The target is a bacterial GIY-YIG nuclease family protein.

Target sequence: MDSFFIYIIQSQTTGRFYIGQTNNVYQRVVRHNQGGCTATRNKGPWILCAVRAFNSRAEAMAEERALKAKKSSHFLRWYIQQFPPPASLFP

Starting nanobody (VHH), numbered sequentially along the chain: EVQLVESGGGLVQPGGSLTLSCAASGFTFRFYYMAWYRQAPGKKRELVAYILGDGITIYMKSVKGRFTISRDNAKNSVYLQMNSLRAEDTAVYYCAAFRGAGNPDYWGQGTLVTVSS

Predicted structure:
Amino acid sequence: MDSFFIYIIQSQTTGRFYIGQTNNVYQRVVRHNQGGCTATRNKGPWILCAVRAFNSRAEAMAEERALKAKKSSHFLRWYIQQFPPPASLFP
Amino acid sequence: EVQLVESGGGLVQPGGSLTLSCAASGFTFRFYYMAWYRQAPGKKRELVAYILGDGITIYMKSVKGRFTISRDNAKNSVYLQMNSLRAEDTAVYYCAAFRGAGNPDYWGQGTLVTVSS
Repeated sequence: MDSFFIYIIQSQTTGRFYIGQTNNVYQRVVRHNQGGCTATRNKGPWILCAVRAFNSRAEAMAEERALKAKKSSHFLRWYIQQFPPPASLFP
Repeated sequence: EVQLVESGGGLVQPGGSLTLSCAASGFTFRFYYMAWYRQAPGKKRELVAYILGDGITIYMKSVKGRFTISRDNAKNSVYLQMNSLRAEDTAVYYCAAFRGAGNPDYWGQGTLVTVSS
């Protein structure tokens, strides 16, 4: 059974957040840091700040849309504290 | 030469407090996020907390509310304030520096924290 994740990363050069959805957070963050995503290219390094798991893609997509619609770094900083990444995603 | 030098470890009773420090040199400190890891006897090294260059802090569940990570970019230093210590917090604590994804670029040598009656 596949899991779906919302993740939040922050640029260490600009301070901006990026919100994404994926079934493999580690590989996706590596791709961002390798320049494989247009929206985040040349703004690295990107650091993982939050991960939230969902049982379905529809639920993850709905949450992604809701977070993007907030357009608030203050809300995202609060959100990050609620959903820290699991330790297993770090060496 | 890059150096991360931890200090502040020691013996403390349960419920006590300690402050760990890590002094960094040899790299552009403000471009690195900094982390504390710990390794208890017989266990794998685990992340405790990390702090981004702009001061955003992230805590693992086991320490949230008890530990506070902070940094001082002017002094090239990162700190871990540990309160309400428990026996399970006994470990060697390591400072680490990350610039990219994946493994830390640099590790310190560690400082021992023992929580015992």

Every structure and every effect on binding described here is computed rather than measured.

## Round 1: G102L

The substitution G102L puts leucine into the binder's CDR3, where Gly102 only grazes the target's Tyr26 and Pro91. It is predicted to strengthen binding greatly and is carried forward.

Leu102 packs against target Tyr26, Val29, Leu48 and Phe90, and its neighbour Asn103 gains a hydrogen bond to Tyr26. The leucine probably covers a hydrophobic patch that glycine, with no side chain, leaves exposed.

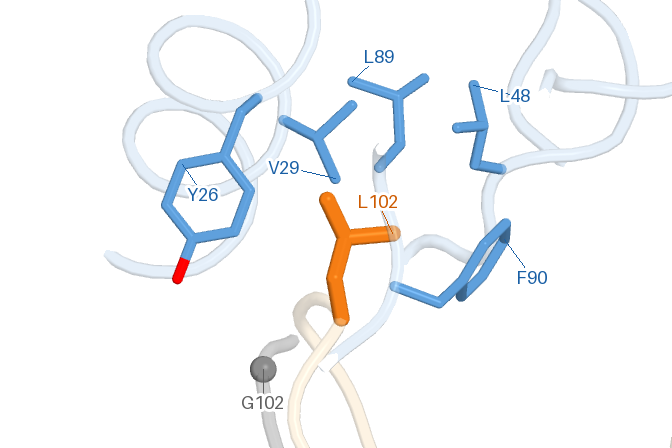
G102L beside target Tyr26, Val29, Leu48 and Phe90, with the old residue in gray, the new side chain in orange and the target's residues in blue. Only one of the repeated predictions is pictured each time, with dashes for its possible hydrogen bonds; the text follows the consensus of the predictions, so the two can differ.

## Round 2: F31N

In CDR1, F31N exchanges an aromatic ring that brushes the target's Pro45 for a small polar amide. Predicted binding is about the same, and the best design so far keeps Phe31.

Asn31 makes only glancing contact with target Gln12, so neither side chain seems to contribute much. The hydrogen bond from binder Asn103 to target Tyr26 disappears at no evident cost.

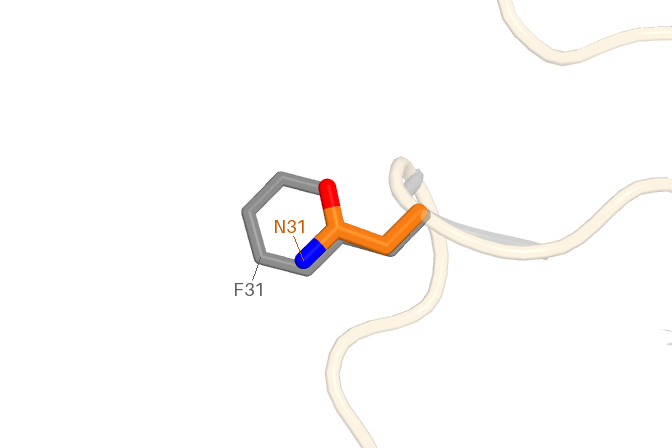
F31N, with no target residue close enough to be drawn.

## Round 3: N103D

The binder's Asn103 hydrogen-bonds to target Tyr26 and rests on Pro91, and N103D gives it a negative charge. This leaves predicted binding essentially unchanged, so Asn103 stays.

Asp103 makes the same contacts. The two side chains have similar shapes and both can accept a hydrogen bond, which may make them interchangeable here.

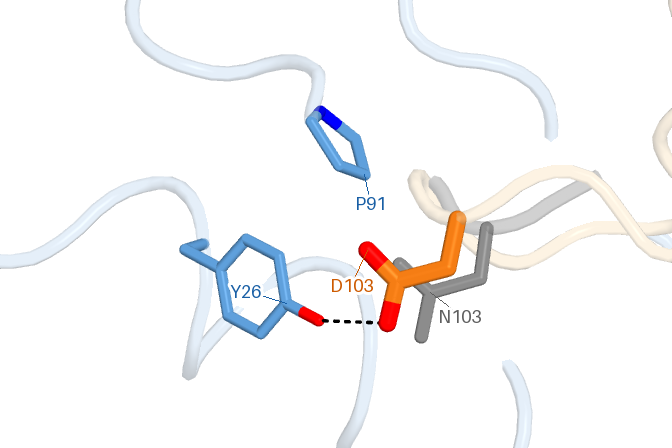
N103D beside target Tyr26 and Pro91.

## Round 4: L52I

Leu52, in CDR2, lies against the target's Gln10, Gln12 and Ile47. Replacing it with its isomer through L52I is predicted to weaken binding, and leucine is retained.

Ile52 still reaches Gln10 and Ile47 but loses Gln12. Isoleucine branches closer to the backbone and is similarly hydrophobic, so a poorer fit of shape is the likely cause.

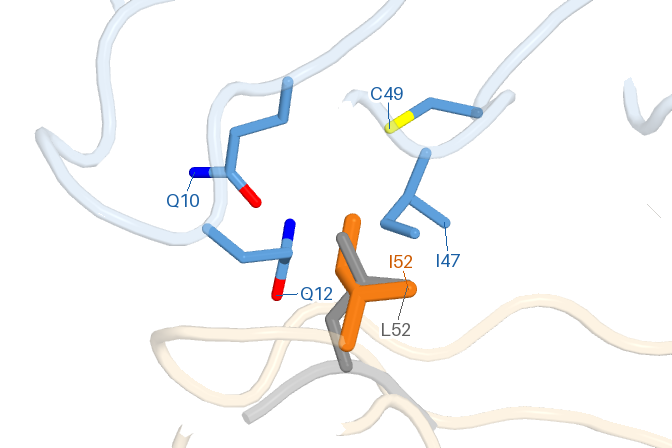
L52I among target Gln10, Gln12, Ile47 and Cys49.

## Round 5: R99K

R99K swaps one positive side chain for another in CDR3, where Arg99 leans on the target's Pro45. The prediction shows no real change in binding, and Arg99 remains.

Lys99 meets Pro45 too, presumably because either residue can lay its hydrocarbon stem against the proline ring.

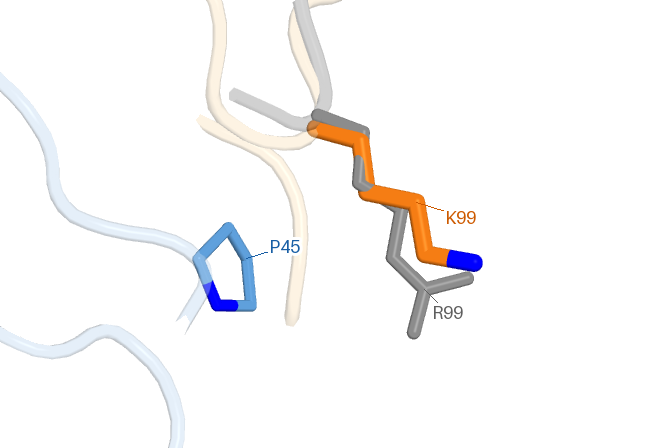
R99K next to target Pro45.

## Round 6: A101G

A101G removes the methyl group of Ala101, a CDR3 residue in faint contact with the target's Asn33. Binding is predicted to strengthen, making this the best design so far.

Gly101 forms a backbone-to-backbone hydrogen bond with target Trp46. Glycine's small size and flexibility probably let the loop settle where this bond can form. Elsewhere, binder Phe31 gains a backbone hydrogen bond to target Gln12, while binder Leu52 stops packing against that glutamine.

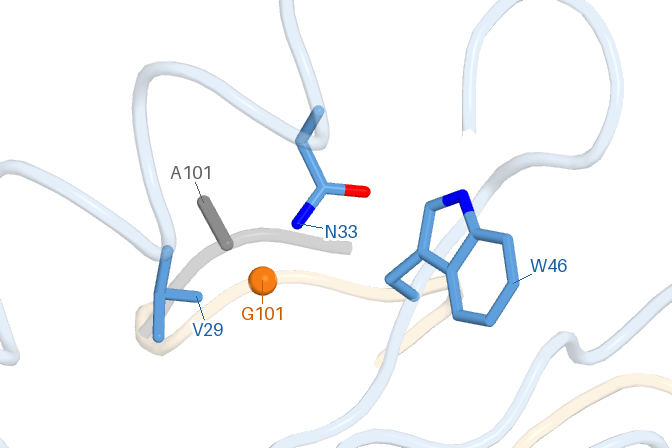
A101G with target Val29, Asn33 and Trp46.

## Round 7: F31D, L102I and N103P

This round combines F31D, L102I and N103P. Beforehand, the backbone of Phe31 bonds to target Gln12, Leu102 covers the hydrophobic patch, and Asn103 rests on target Pro91. Together the substitutions are predicted to weaken binding sharply, and none is kept.

Asp31 and Pro103 barely reach the target, and Ile102 loses target Leu48. Also gone are the bond from binder Gly101 to target Trp46 and the packing of binder Ile58 on target Ile80. A rigid proline beside a beta-branched isoleucine may distort CDR3, although the individual effects cannot be separated.

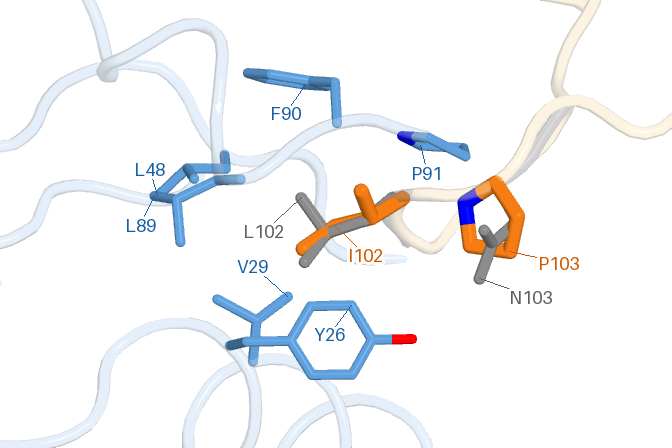
L102I and N103P near target Tyr26, Val29, Leu48, Phe90 and Pro91.

## Round 8: Y50F, L102T and N103S

Y50F removes the hydroxyl from CDR2's Tyr50, which hydrogen-bonds to the backbone of target Leu48 and packs against Phe90. With it, L102T and N103S put small polar residues at the target's hydrophobic patch and Pro91. Much weaker binding is predicted, so the best design so far stands.

The variant cannot be placed reliably on the target, leaving its contacts unknown. Losing the tyrosine's hydrogen bond and the leucine's hydrophobic bulk could both contribute.

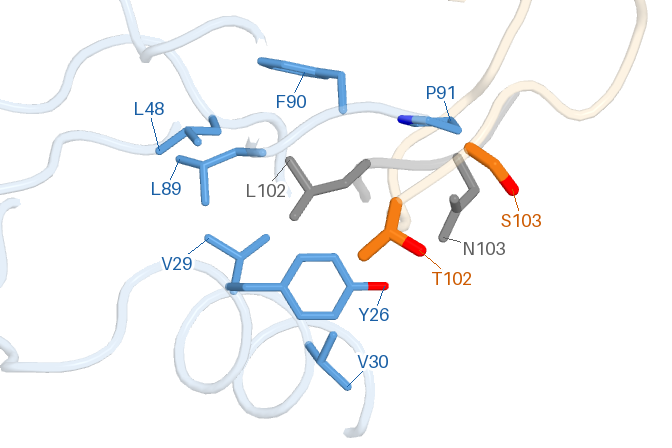
L102T and N103S laid onto the earlier design's pose, near target Tyr26, Val29, Leu48, Phe90 and Pro91.

## Round 9: Y50I, G101W and L102I

Here Y50I replaces the tyrosine that contacts target Leu48 and Phe90, G101W replaces the glycine bonded to target Trp46, and L102I reshapes the side chain on the hydrophobic patch. The combination is predicted to weaken binding severely and is set aside.

No dependable arrangement of the complex emerges. Tryptophan may be too large for the close backbone approach at position 101, and Ile50 lacks the tyrosine's ring and hydroxyl, but neither is tested alone.

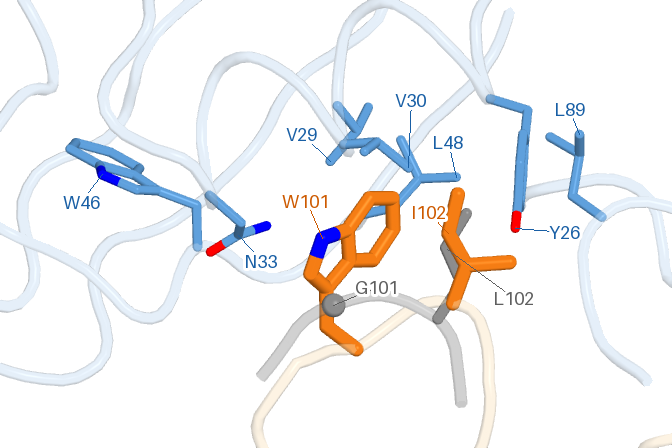
G101W and L102I with target Tyr26, Val29, Asn33, Trp46 and Leu48.

## Round 10: F31A, Y33G and G53S

F31A and Y33G strip two rings from CDR1, where the backbone of Phe31 bonds to target Gln12 and Tyr33 lies on target Ile47. G53S adds a side chain at a CDR2 position that currently has no stable contact. The set is predicted to strengthen binding, and all three substitutions are carried forward.

Ser53 hydrogen-bonds to Gln12 through both backbone and side chain, and binder Leu52 regains its packing there. Ala31 and Gly33 only skim Gln12 and Ile47, respectively. The serine's bonds offer a plausible explanation, but removing the rings may also help the loops settle, so the credit belongs to the group.

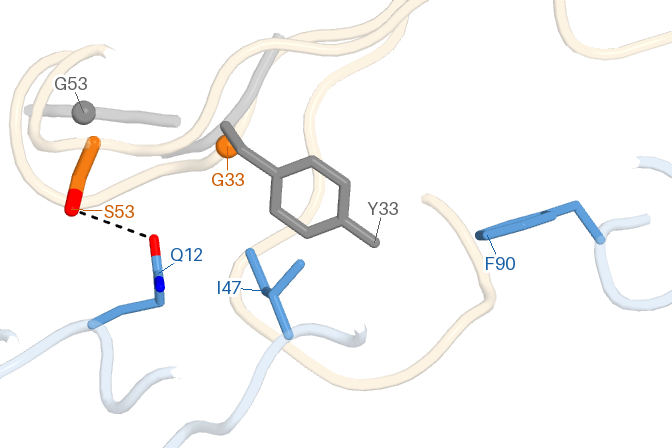
Y33G and G53S with target Gln12, Ile47 and Phe90.

## Round 11: Y59S

The binder's Tyr59, in CDR2, hardly reaches target Pro84. Shrinking it through Y59S is predicted neither to strengthen nor to weaken binding appreciably, and the tyrosine stays.

Ser59 has the same marginal contact, which suggests that the ring does little at the interface.

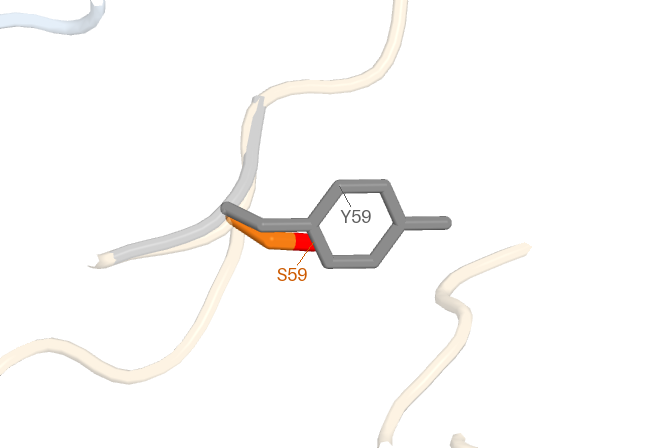
Y59S, with no target residue near enough to be shown.

## Round 12: R99P

R99P puts proline in place of the CDR3 arginine resting on target Pro45. Predicted binding holds about level with the best design so far, which keeps Arg99.

Pro99 lightly touches target Gln12, Pro45 and Ile47, and binder Asn103 no longer packs against target Pro91. Taken with R99K, this suggests that position 99 needs neither a positive charge nor close packing.

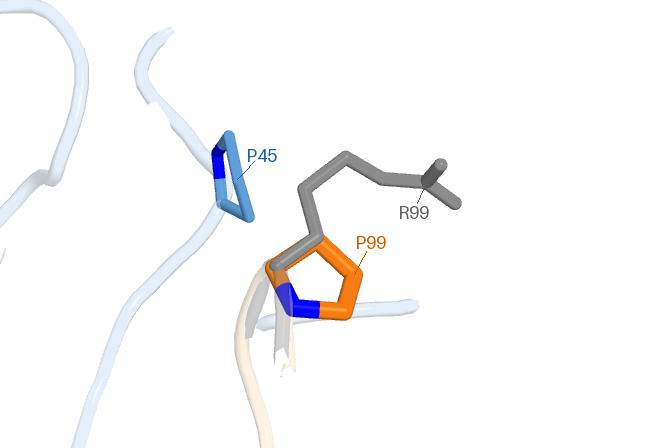
R99P beside target Pro45.

## Round 13: D54P

Asp54 in CDR2 makes a hydrogen bond to the target's Gln10 and a salt bridge with its Arg77. With D54P, binding is predicted to weaken greatly, so the aspartate is retained.

The modelled complex is too uncertain to show new contacts. Proline's side chain can make neither polar interaction, and its ring may also bend the loop out of shape.

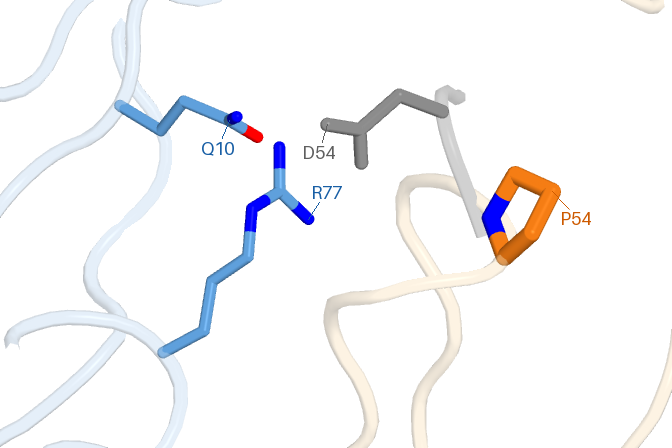
D54P laid onto the earlier design's pose, with target Gln10 and Arg77.

## Round 14: S53D

S53D introduces a carboxylate where the binder's Ser53 hydrogen-bonds to target Gln12. The prediction is for far weaker binding, and Ser53 stays.

There is no trustworthy placement to inspect. Since both glycine and serine have been accommodated here, aspartate may be too large, or its charge may be unfavorable beside the binder's own Asp54.

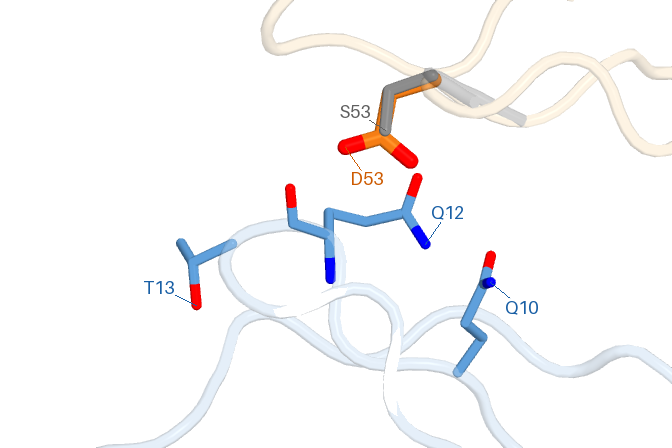
S53D laid onto the earlier design's pose, with target Gln10, Gln12 and Thr13.

## Round 15: Y50P, S53G and R99I

Y50P replaces the tyrosine that now packs against target Ile47 and Phe90 while bonding to the Leu48 backbone. S53G removes the hydroxyl bonded to target Gln12, and R99I changes the residue on target Pro45. These substitutions are predicted to weaken binding drastically and are dropped.

The binder's position on the target is unresolved. Pro50 is the likeliest cause, since it removes the tyrosine's contacts and may disrupt the backbone, whereas earlier designs tolerate Gly53 and changes at position 99. This round does not isolate it, however.

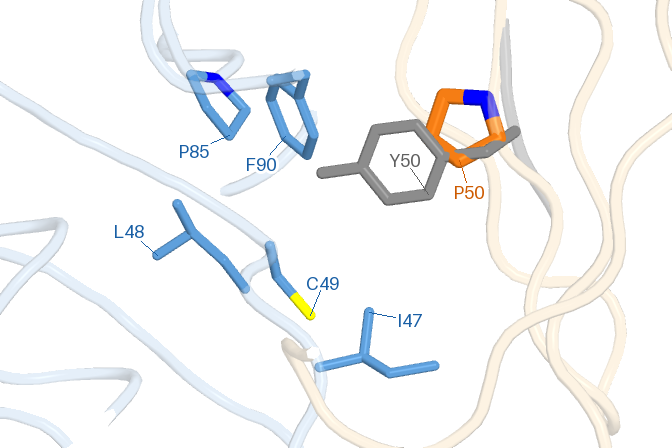
Y50P laid onto the earlier design's pose, near target Ile47, Leu48, Cys49 and Phe90.

## Round 16: L52S, F98I and L102I

L52S shortens the leucine lying against target Gln10, Gln12 and Ile47. In CDR3, F98I replaces a ring that also sits on Ile47, and L102I alters the residue on the hydrophobic patch. A large loss of binding strength is predicted, leaving the best design so far unchanged.

No reliable contacts can be read, but the variant may lose packing around Ile47 and at the patch together. L102I has appeared only alongside other substitutions, so its own cost is unknown.

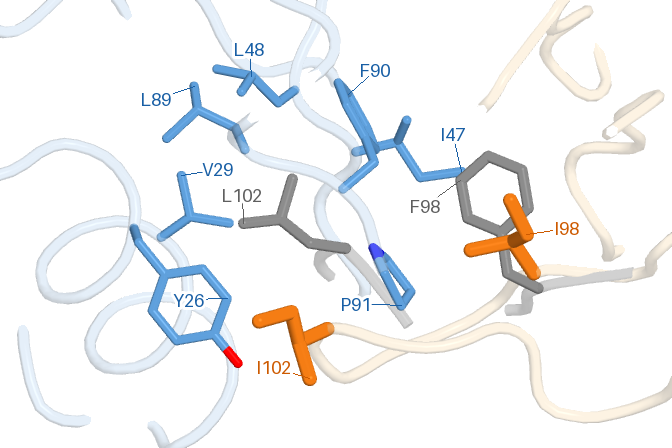
L102I and F98I laid onto the earlier design's pose, near target Tyr26, Val29, Ile47, Leu48 and Phe90.

## Round 17: Y50I, S53Y and G101L

Y50I removes the tyrosine contacting target Ile47, Leu48 and Phe90, while S53Y and G101L enlarge the small residues bonded to target Gln12 and Trp46. Binding is predicted to weaken greatly, and the variant is not kept.

The complex again has no dependable geometry. Crowding at positions 53 and 101 and the loss of the tyrosine's contacts are all plausible causes.

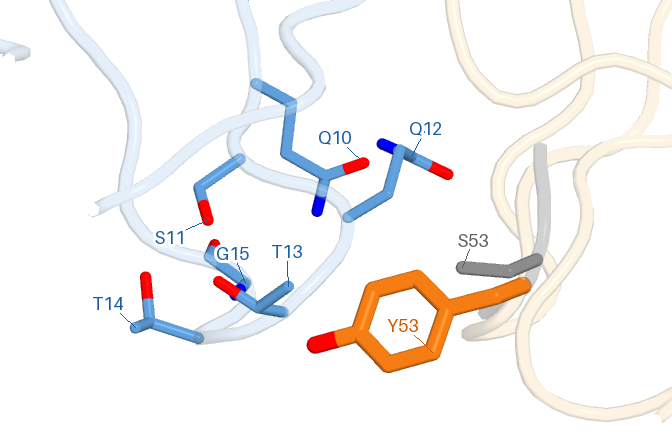
S53Y beside target residues Gln10 through Gly15.

## What the target wants from a binder

The best design overall comes from round 10. It carries F31A, Y33G, G53S, A101G and G102L, has a confidently modelled interface, and is predicted to bind far more strongly than the starting nanobody.

Final sequence: EVQLVESGGGLVQPGGSLTLSCAASGFTFRAYGMAWYRQAPGKKRELVAYILSDGITIYMKSVKGRFTISRDNAKNSVYLQMNSLRAEDTAVYYCAAFRGGLNPDYWGQGTLVTVSS

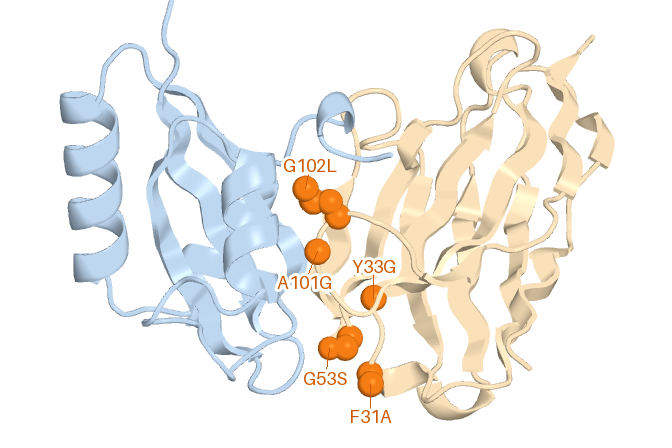
The whole final complex, with the target in pale blue, the binder in pale orange and the side chains that differ from the start as orange spheres.

In CDR3, the predictions favor leucine at position 102, covering target Tyr26, Val29, Leu48 and Phe90, and glycine at 101, pairing with the backbone of target Trp46. Each is supported by a single substitution.

In CDR2, they favor leucine over isoleucine at 52, a small residue such as serine at 53 to bond with target Gln12, and aspartate at 54 to engage target Gln10 and Arg77. Tyrosine at 50 offers a ring for target Ile47 and Phe90 and a hydroxyl for the Leu48 backbone, although its importance is inferred only from combined substitutions. Binder Ile56, Ile58 and framework residues extend the contact surface, but their preferences are untested.

Binder positions 31, 59 and 99 tolerate the single changes tried, 103 accepts aspartate, and the best design does without a ring at 33. The predictions argue against aspartate at 53 and proline at 54 and, less directly, against bulky residues at 53 or 101 and any replacement of Tyr50 or Leu102 tried here.